User: The target is an mRNA interferase from Butyrivibrio.

Target sequence: MVRRGEIYLADLGAGVGSEQKGERPVIIVQNNKGNKYSPTVSVVPITTKIHKSAGMPTHVLLGKIAGLDMESACMAEQVMTIDKKRLIARIGKLPENVMSRDIAKALNIQLDLKVGKKRNGKD

Starting binder: MTRAEAEALAREYRASMTPEEARDLALFARFFRRVYFQLRADGVSLEERRQIARRLYEINGFSPAVYDD

Here is the predicted structure of the unmutated complex.
């Protein structure tokens, strides 16, 4: 079963225009109930072109953690839902603090999410 | 690189590892990606690379459960 925070090599296909494409790592950002029962999974793709990440609030620099062998960043603005059949192999997992703080913040910015209370005073 | 050669490399990888190293997914994933992308460079189809990937994980004691039907 795939789990939230895991990193997979995935085949994103050919794509159109600026869509992320090809065989690349992706982060599982879907809740684990969905991960168990759905044929699809929501993911955020990872890039090694980190020079483009400066000043982008929807990018999270990941370094070489979690089975990544090059300096990497994820691109929350490229969040997508794919069929689980596009997943090729599990290559690592991000720490929960990265998922719950950094990835969650980037997704909130991308999707303009407001949930419950005011944030803990850090923007 | 052929399927048989990739599987032989995976067996050599496992044989060279301590028990602790053999359980390290991140370490195995680096080896796996080198083999996987060499197969692609040699023109092995995506469908065959997926089957080989499953075998490499199995040979090294990692679950291929991502491919559950």
């Amino acid at each position: 079963m795939v789990r939230r925070g895991e990193i997979y090599l995935a085949d994103l296909g050919a794509g159109v225009g600026s869509e992320q494409k090809g065989e690349r790592p992706v982060i599982i950002v879907q809740n684990n109930k969905g991960n168990k029962y759905s044929p699809t999974v929501s993911v955020v793709p990872i890039t090694t072109k980190i020079h483009k990440s400066a000043g982008m609030p929807t990018h999270v620099l990941l370094g070489k953690i979690a089975g990544l062998d090059m300096e990497s960043a994820c691109m929350a603005e490229q969040v997508m839902t794919i069929d689980k059949k596009r997943l090729i192999a599990r290559i690592g997992k991000l720490p929960e603090n990265v998922m719950s703080r950094d990835i969650a913040k980037a997704l909130n910015i991308q999707l303009d999410l407001k949930v419950g209370k005011k944030r803990n005073g850090k923007d | 690189m052929t399927r048989a050669e990739a599987e032989a490399l995976a067996r050599e990888y496992r044989a060279s590892m301590t028990p602790e190293e053999a359980r390290d997914l991140a370490l195995f994933a680096r080896f796996f990606r080198r083999v996987y992308f060499q197969l692609r460079a040699d023109g092995v189809s995506l469908e065959e690379r997926r089957q080989i990937a499953r075998r490499l994980y199995e040979i090294n004691g990692f679950s291929p459960a991502v491919y559950d039907d």

Expert: The structures and the effect of each edit are inferred from computational predictions, not measured.

User: How does the first round, L25Y with R40H, fare?

Expert: It underperforms the starting design by a wide margin in silico. In the binder's third helix, Leu25 originally rests against target Arg90 and Ile91, while Arg40 forms a salt bridge with target Glu23. The variant cannot be placed reliably on the target. Added bulk or a lost charge pair could be responsible.

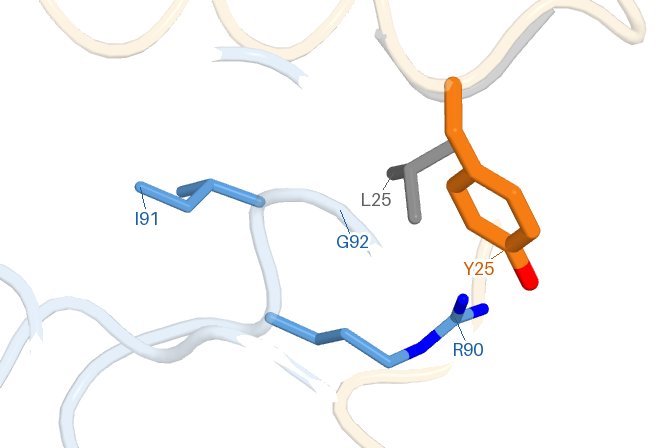
L25Y is laid onto the earlier pose, with the old side chain gray, the new one orange and target Arg90, Ile91 and Gly92 blue. Dashes in these pictures mark polar contacts in a single prediction; the description keeps to bonds found in a majority of the models.

User: What about P64T?

Expert: This edit outperforms the start and is carried forward. Neither residue at this loop position touches the target steadily, though binder Leu46 gains contact with target Ile88, and binder Arg50 with target Lys85. Replacing a rigid proline may let the loop settle differently.

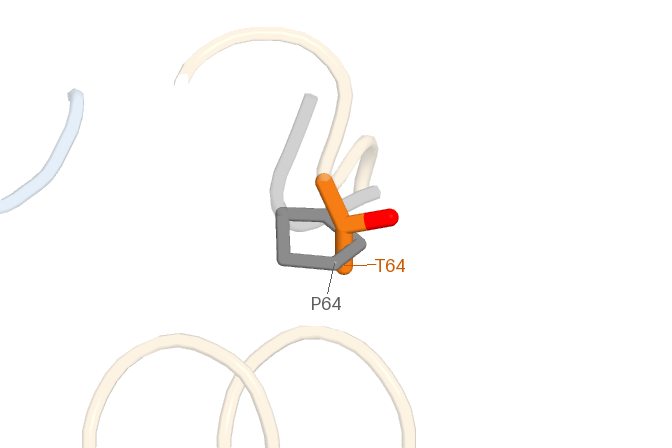
P64T is shown with no target residue close enough to draw.

User: And R33H with R40A?

Expert: The pair underperforms the best design so far. Binder Arg33, in the third helix, hydrogen-bonds to the target's Gly67 backbone, pairs with its Asp69 and touches its Ile91. Histidine only leans on target Leu68 and Ile91, while alanine at 40 gives up the salt bridge to target Glu23.

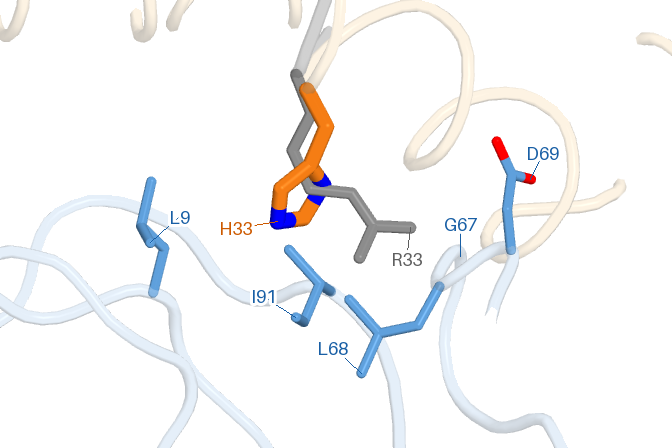
R33H is shown with target Leu9, Gly67, Leu68, Asp69 and Ile91.

User: What does R33H do alone?

Expert: It also underperforms, so this edit is costly even with binder Arg40 intact. Histidine again trades both polar bonds for contact with target Leu68, keeping Ile91. A short, rigid ring may suit this site less than a long, flexible chain.

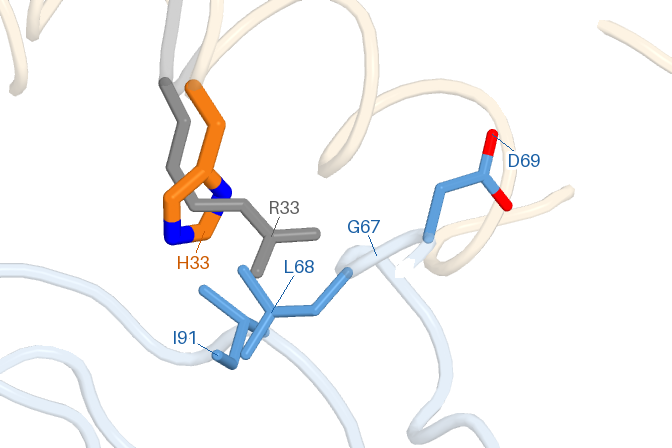
R33H appears beside target Gly67, Leu68, Asp69 and Ile91.

User: How about F32I and Y36M, both in the third helix?

Expert: Together they underperform heavily. Isoleucine keeps the phenylalanine's contact with target Ala89. Methionine still meets target Leu9 and Ile88, but loses the tyrosine's packing and hydrogen bond with target Glu23. The aromatic rings probably fit this surface better, though the two effects cannot be separated.

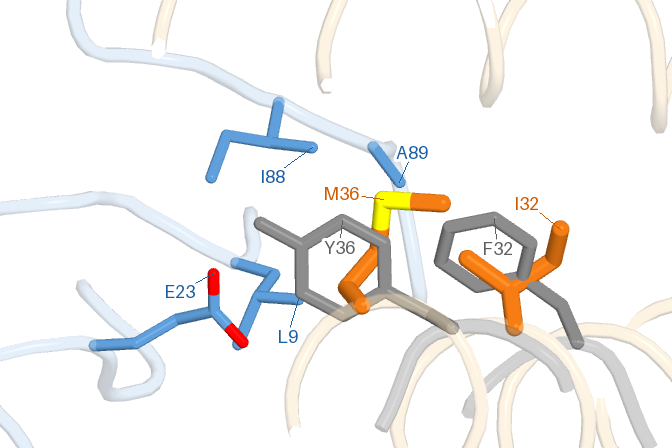
Y36M and F32I are shown with target Leu9, Glu23, Ile88 and Ala89.

User: What happens with A26S and A65G?

Expert: The variant outperforms the best design so far, and both edits stay. In the third helix, Ala26 only grazes the target, whereas serine hydrogen-bonds to the target's Gly67 backbone. Loop position 65 makes only glancing contact either way. The new bond is a plausible contributor, but packing also shifts elsewhere.

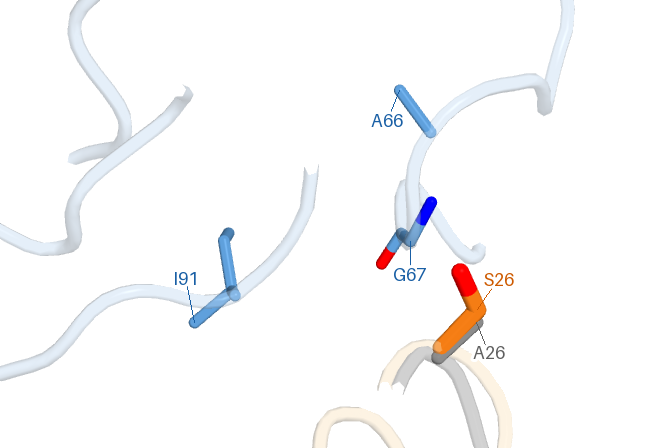
A26S is shown near target Ala66, Gly67 and Ile91.

User: The next round combines A29G, R33M, R40K and Y67D. What is the result?

Expert: It outperforms in silico, and all four edits are carried forward. Binder Met33 gives up arginine's polar bonds and lies against target Leu9, Pro25 and Ile91, a hydrophobic patch that plausibly suits a flexible, nonpolar chain. Binder Lys40 preserves the salt bridge to target Glu23. Glycine at 29 loosens contact with target Ile91, and loop position 67 has no steady contact before or after. No single edit can take the credit.

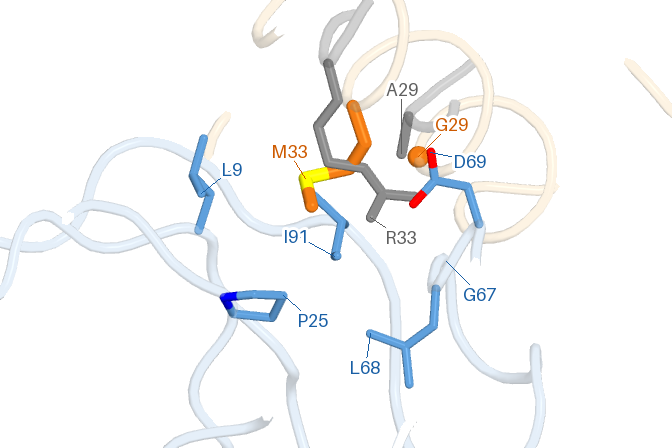
R33M and A29G are shown with target Leu9, Pro25, Gly67, Leu68, Asp69 and Ile91.

User: What about L25V with R50M?

Expert: They underperform the best design so far. The shorter valine scarcely reaches target Arg90, Ile91 and Gly92, which leucine covers. In the fourth helix, methionine at 50 still touches target Ile88 but cannot reproduce arginine's hydrogen bonds to the target backbone at Lys85 and Leu87. Either loss could matter.

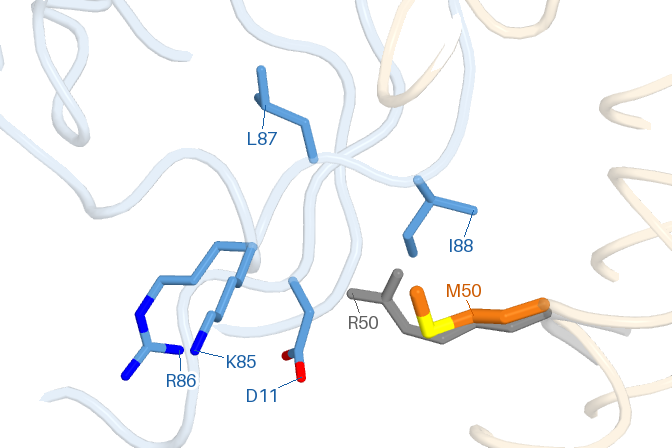
R50M is shown with target Asp11, Lys85, Arg86, Leu87 and Ile88.

User: And R30K, in the third helix?

Expert: It performs about level with the best design so far and is not kept. Lysine loses arginine's hydrogen bond to the target's Leu68 backbone, but retains the one to its Lys64 backbone and the contacts with its Gly67 and Asp69. Either long, positive side chain seems adequate beside this target loop.

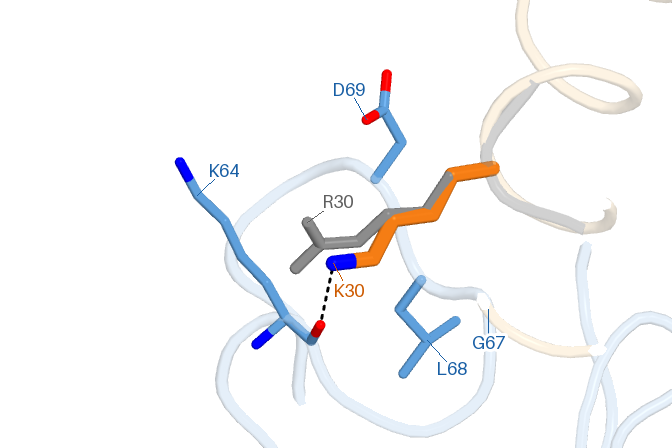
R30K is shown beside target Lys64, Gly67, Leu68 and Asp69.

User: How do S26M, G29L, R34Y and R49N do together?

Expert: They underperform severely, with no dependable placement on the target. Beforehand, binder Ser26 touches target Ala66, binder Gly29 skims target Gly67 and Ile91, and binder Arg34 and Arg49 meet target Asp69 and Glu23, respectively. Crowding at the two small positions is one possible cause, and removing positive charges near acidic residues is another.

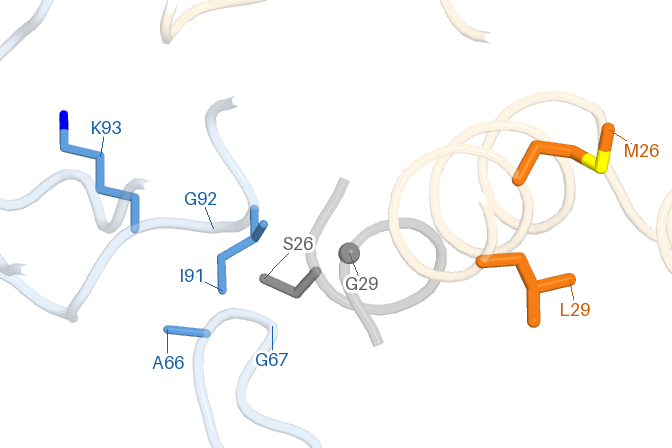
S26M and G29L are laid onto the earlier pose beside target Ala66, Gly67, Ile91, Gly92 and Lys93.

User: What about F32L with A53L?

Expert: This pair underperforms. Binder Phe32 spans target Leu9, Ala89 and Ile91, and leucine holds none of them steadily. In the fourth helix, the enlarged residue 53 reaches target Ala89, while binder Arg50 loses its bond to the target's Leu87 backbone. Both lost coverage and crowding may contribute.

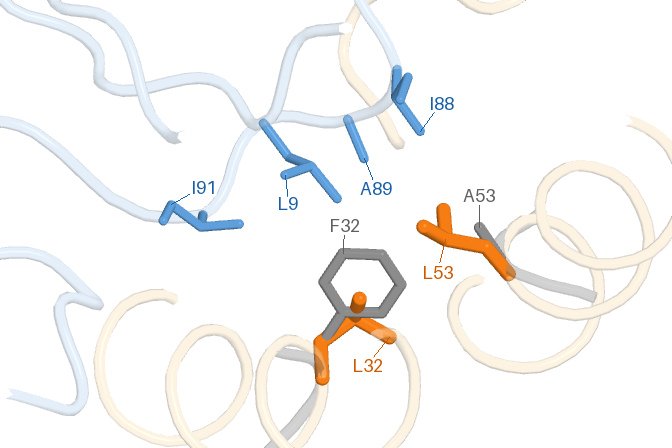
F32L and A53L are shown with target Leu9, Ile88, Ala89 and Ile91.

User: And L25F, F37N, A53H and V66L?

Expert: The combination underperforms by a large margin. Position 25 keeps its partners, position 53 still only brushes target Ile88, and the binder's loop residue Leu66 adds Ile88 to its contacts with target Tyr8 and Leu87. Asparagine at 37, however, loses phenylalanine's contacts with target Leu9 and Glu23, and binder Lys40 loses its salt bridge. The cost cannot be assigned to one edit.

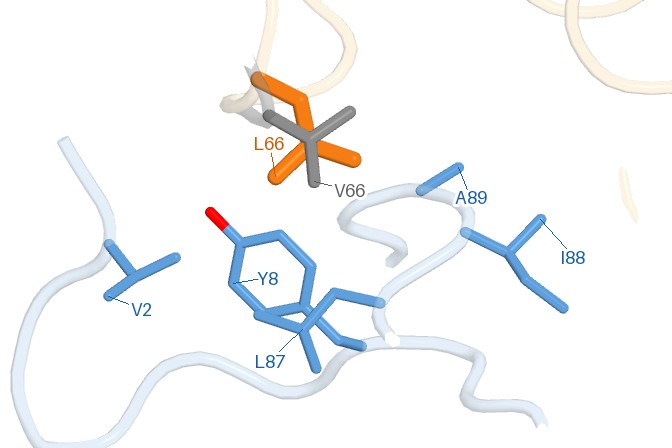
V66L is shown with target Val2, Tyr8, Leu87, Ile88 and Ala89.

User: What does A53W do?

Expert: It greatly underperforms in silico. Alanine hardly meets the target, while tryptophan presses on its Ile88 and Ala89. Meanwhile, binder Arg50 loses both bonds to the target backbone and its contact with target Ile88. The large ring appears to gain contact at the expense of a neighbor one helical turn away.

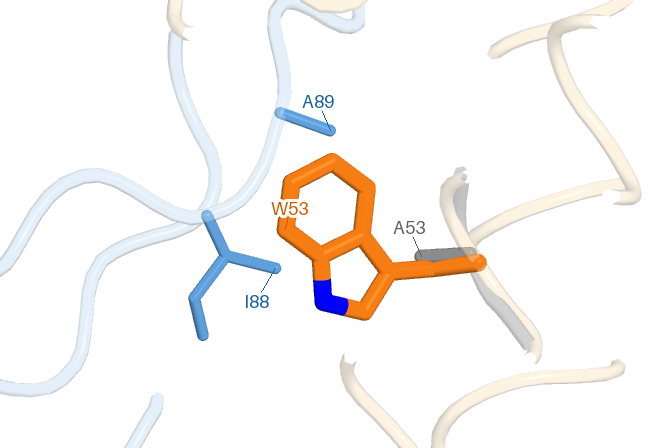
A53W is shown next to target Ile88 and Ala89.

User: How about M33R with Y57Q?

Expert: These underperform sharply. Restoring arginine at 33 keeps target Ile91 but gives up Leu9 and Pro25. Binder Tyr57, in the fourth helix, lies against target Ala89 and Arg90 and hydrogen-bonds to the latter's backbone. Glutamine keeps the Ala89 contact and bonds to the target's Ile88 backbone instead. Reduced packing at both sites may explain the drop.

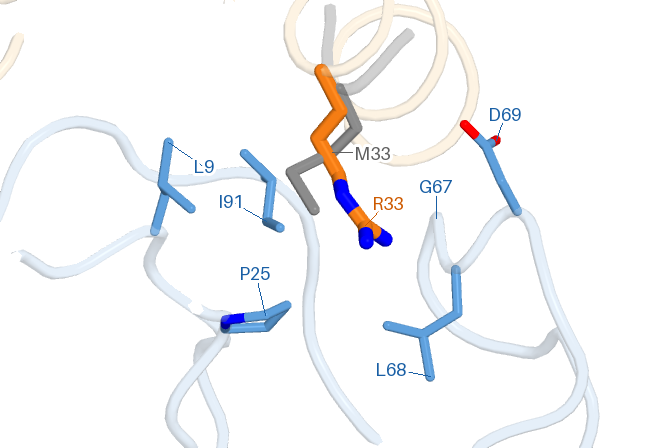
M33R is shown with target Leu9, Pro25, Gly67, Leu68, Asp69 and Ile91.

User: What happens with R49Y and Y57E?

Expert: The variant underperforms drastically, and its position on the target is uncertain. The edits remove the fourth helix's salt bridge to target Glu23 and the ring that covers target Ala89 and Arg90. Putting a negative charge against that stretch of backbone may add to the cost.

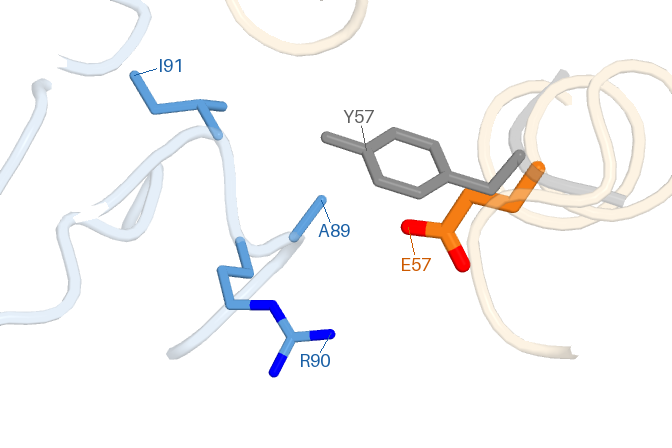
Y57E is laid onto the earlier pose beside target Ala89, Arg90 and Ile91.

User: And S26F?

Expert: It underperforms the best design so far. Serine sits against target Ala66, whereas phenylalanine contacts target Gly92 and Lys93 instead. This suggests that the ring is too large for the space serine occupies.

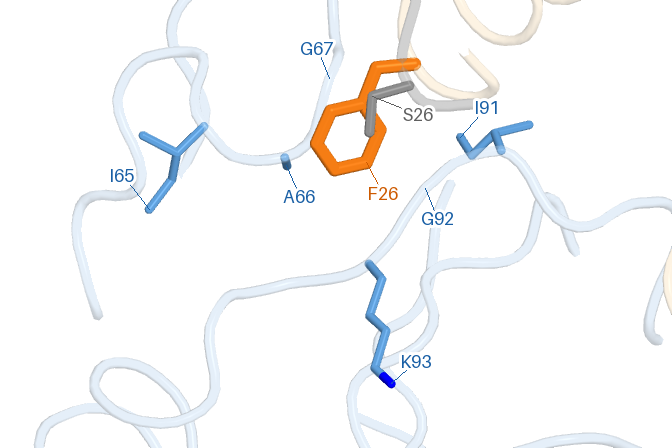
S26F is shown with target Ile65, Ala66, Gly67, Ile91, Gly92 and Lys93.

User: What about R30K with F37L?

Expert: The pair roughly matches the best design so far and is not adopted. Binder Lys30 again bonds to the target's Lys64 backbone. Leucine at 37, in the third helix, loses the contacts with target Leu9 and Glu23 at little apparent cost, so these seem dispensable here.

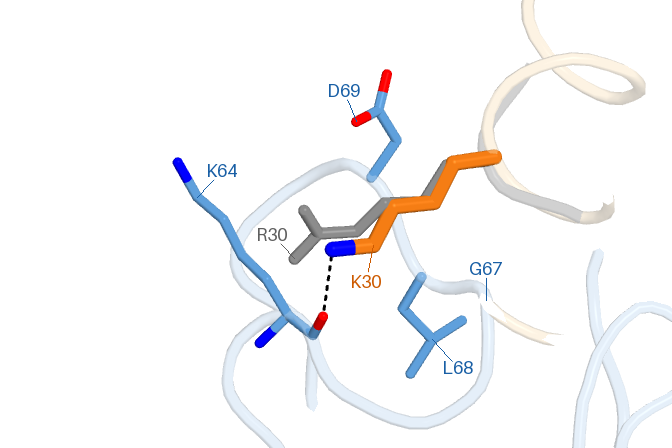
R30K appears with target Lys64, Gly67, Leu68 and Asp69.

User: Which design is best overall?

Expert: It is the one from round seven: MTRAEAEALAREYRASMTPEEARDLSLFGRFFMRVYFQLKADGVSLEERRQIARRLYEINGFSTGVDDD

It carries A26S, A29G, R33M, R40K, P64T, A65G and Y67D, and far outperforms the start in silico, with a confidently predicted interface. In this complex, binder Thr64 also touches target Ala89 and forms a backbone-to-backbone hydrogen bond with target Arg90.

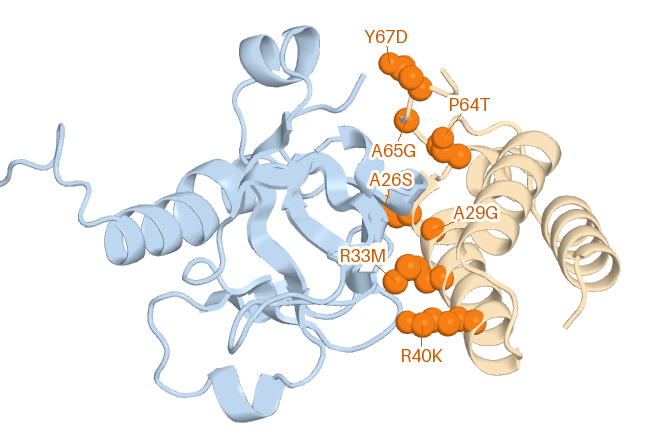
The whole final complex shows the target in pale blue, the binder in pale orange and side chains that differ from the start as orange spheres.

User: What does this target want from a binder?

Expert: The predictions favor hydrophobic coverage of the target's strands around Leu9, Pro25, Ile88, Ala89 and Ile91. The binder supplies it through Leu25, a flexible Met33 and the aromatic rings of Phe32, Tyr36 and Tyr57, although most of this evidence comes from combined edits.

Around that patch, they favor polar partners. Binder Tyr36, Lys40 and Arg49 engage target Glu23, while binder Arg50 and Tyr57 hydrogen-bond to the target backbone. Binder position 30 accepts arginine or lysine, and position 37 appears to tolerate leucine.

The predictions also favor small residues at binder positions 26 and 53, and possibly 29. The changes to avoid are bulk at those sites, histidine at 33, and combinations that strip away the central aromatic rings or the arginines at 49 and 50.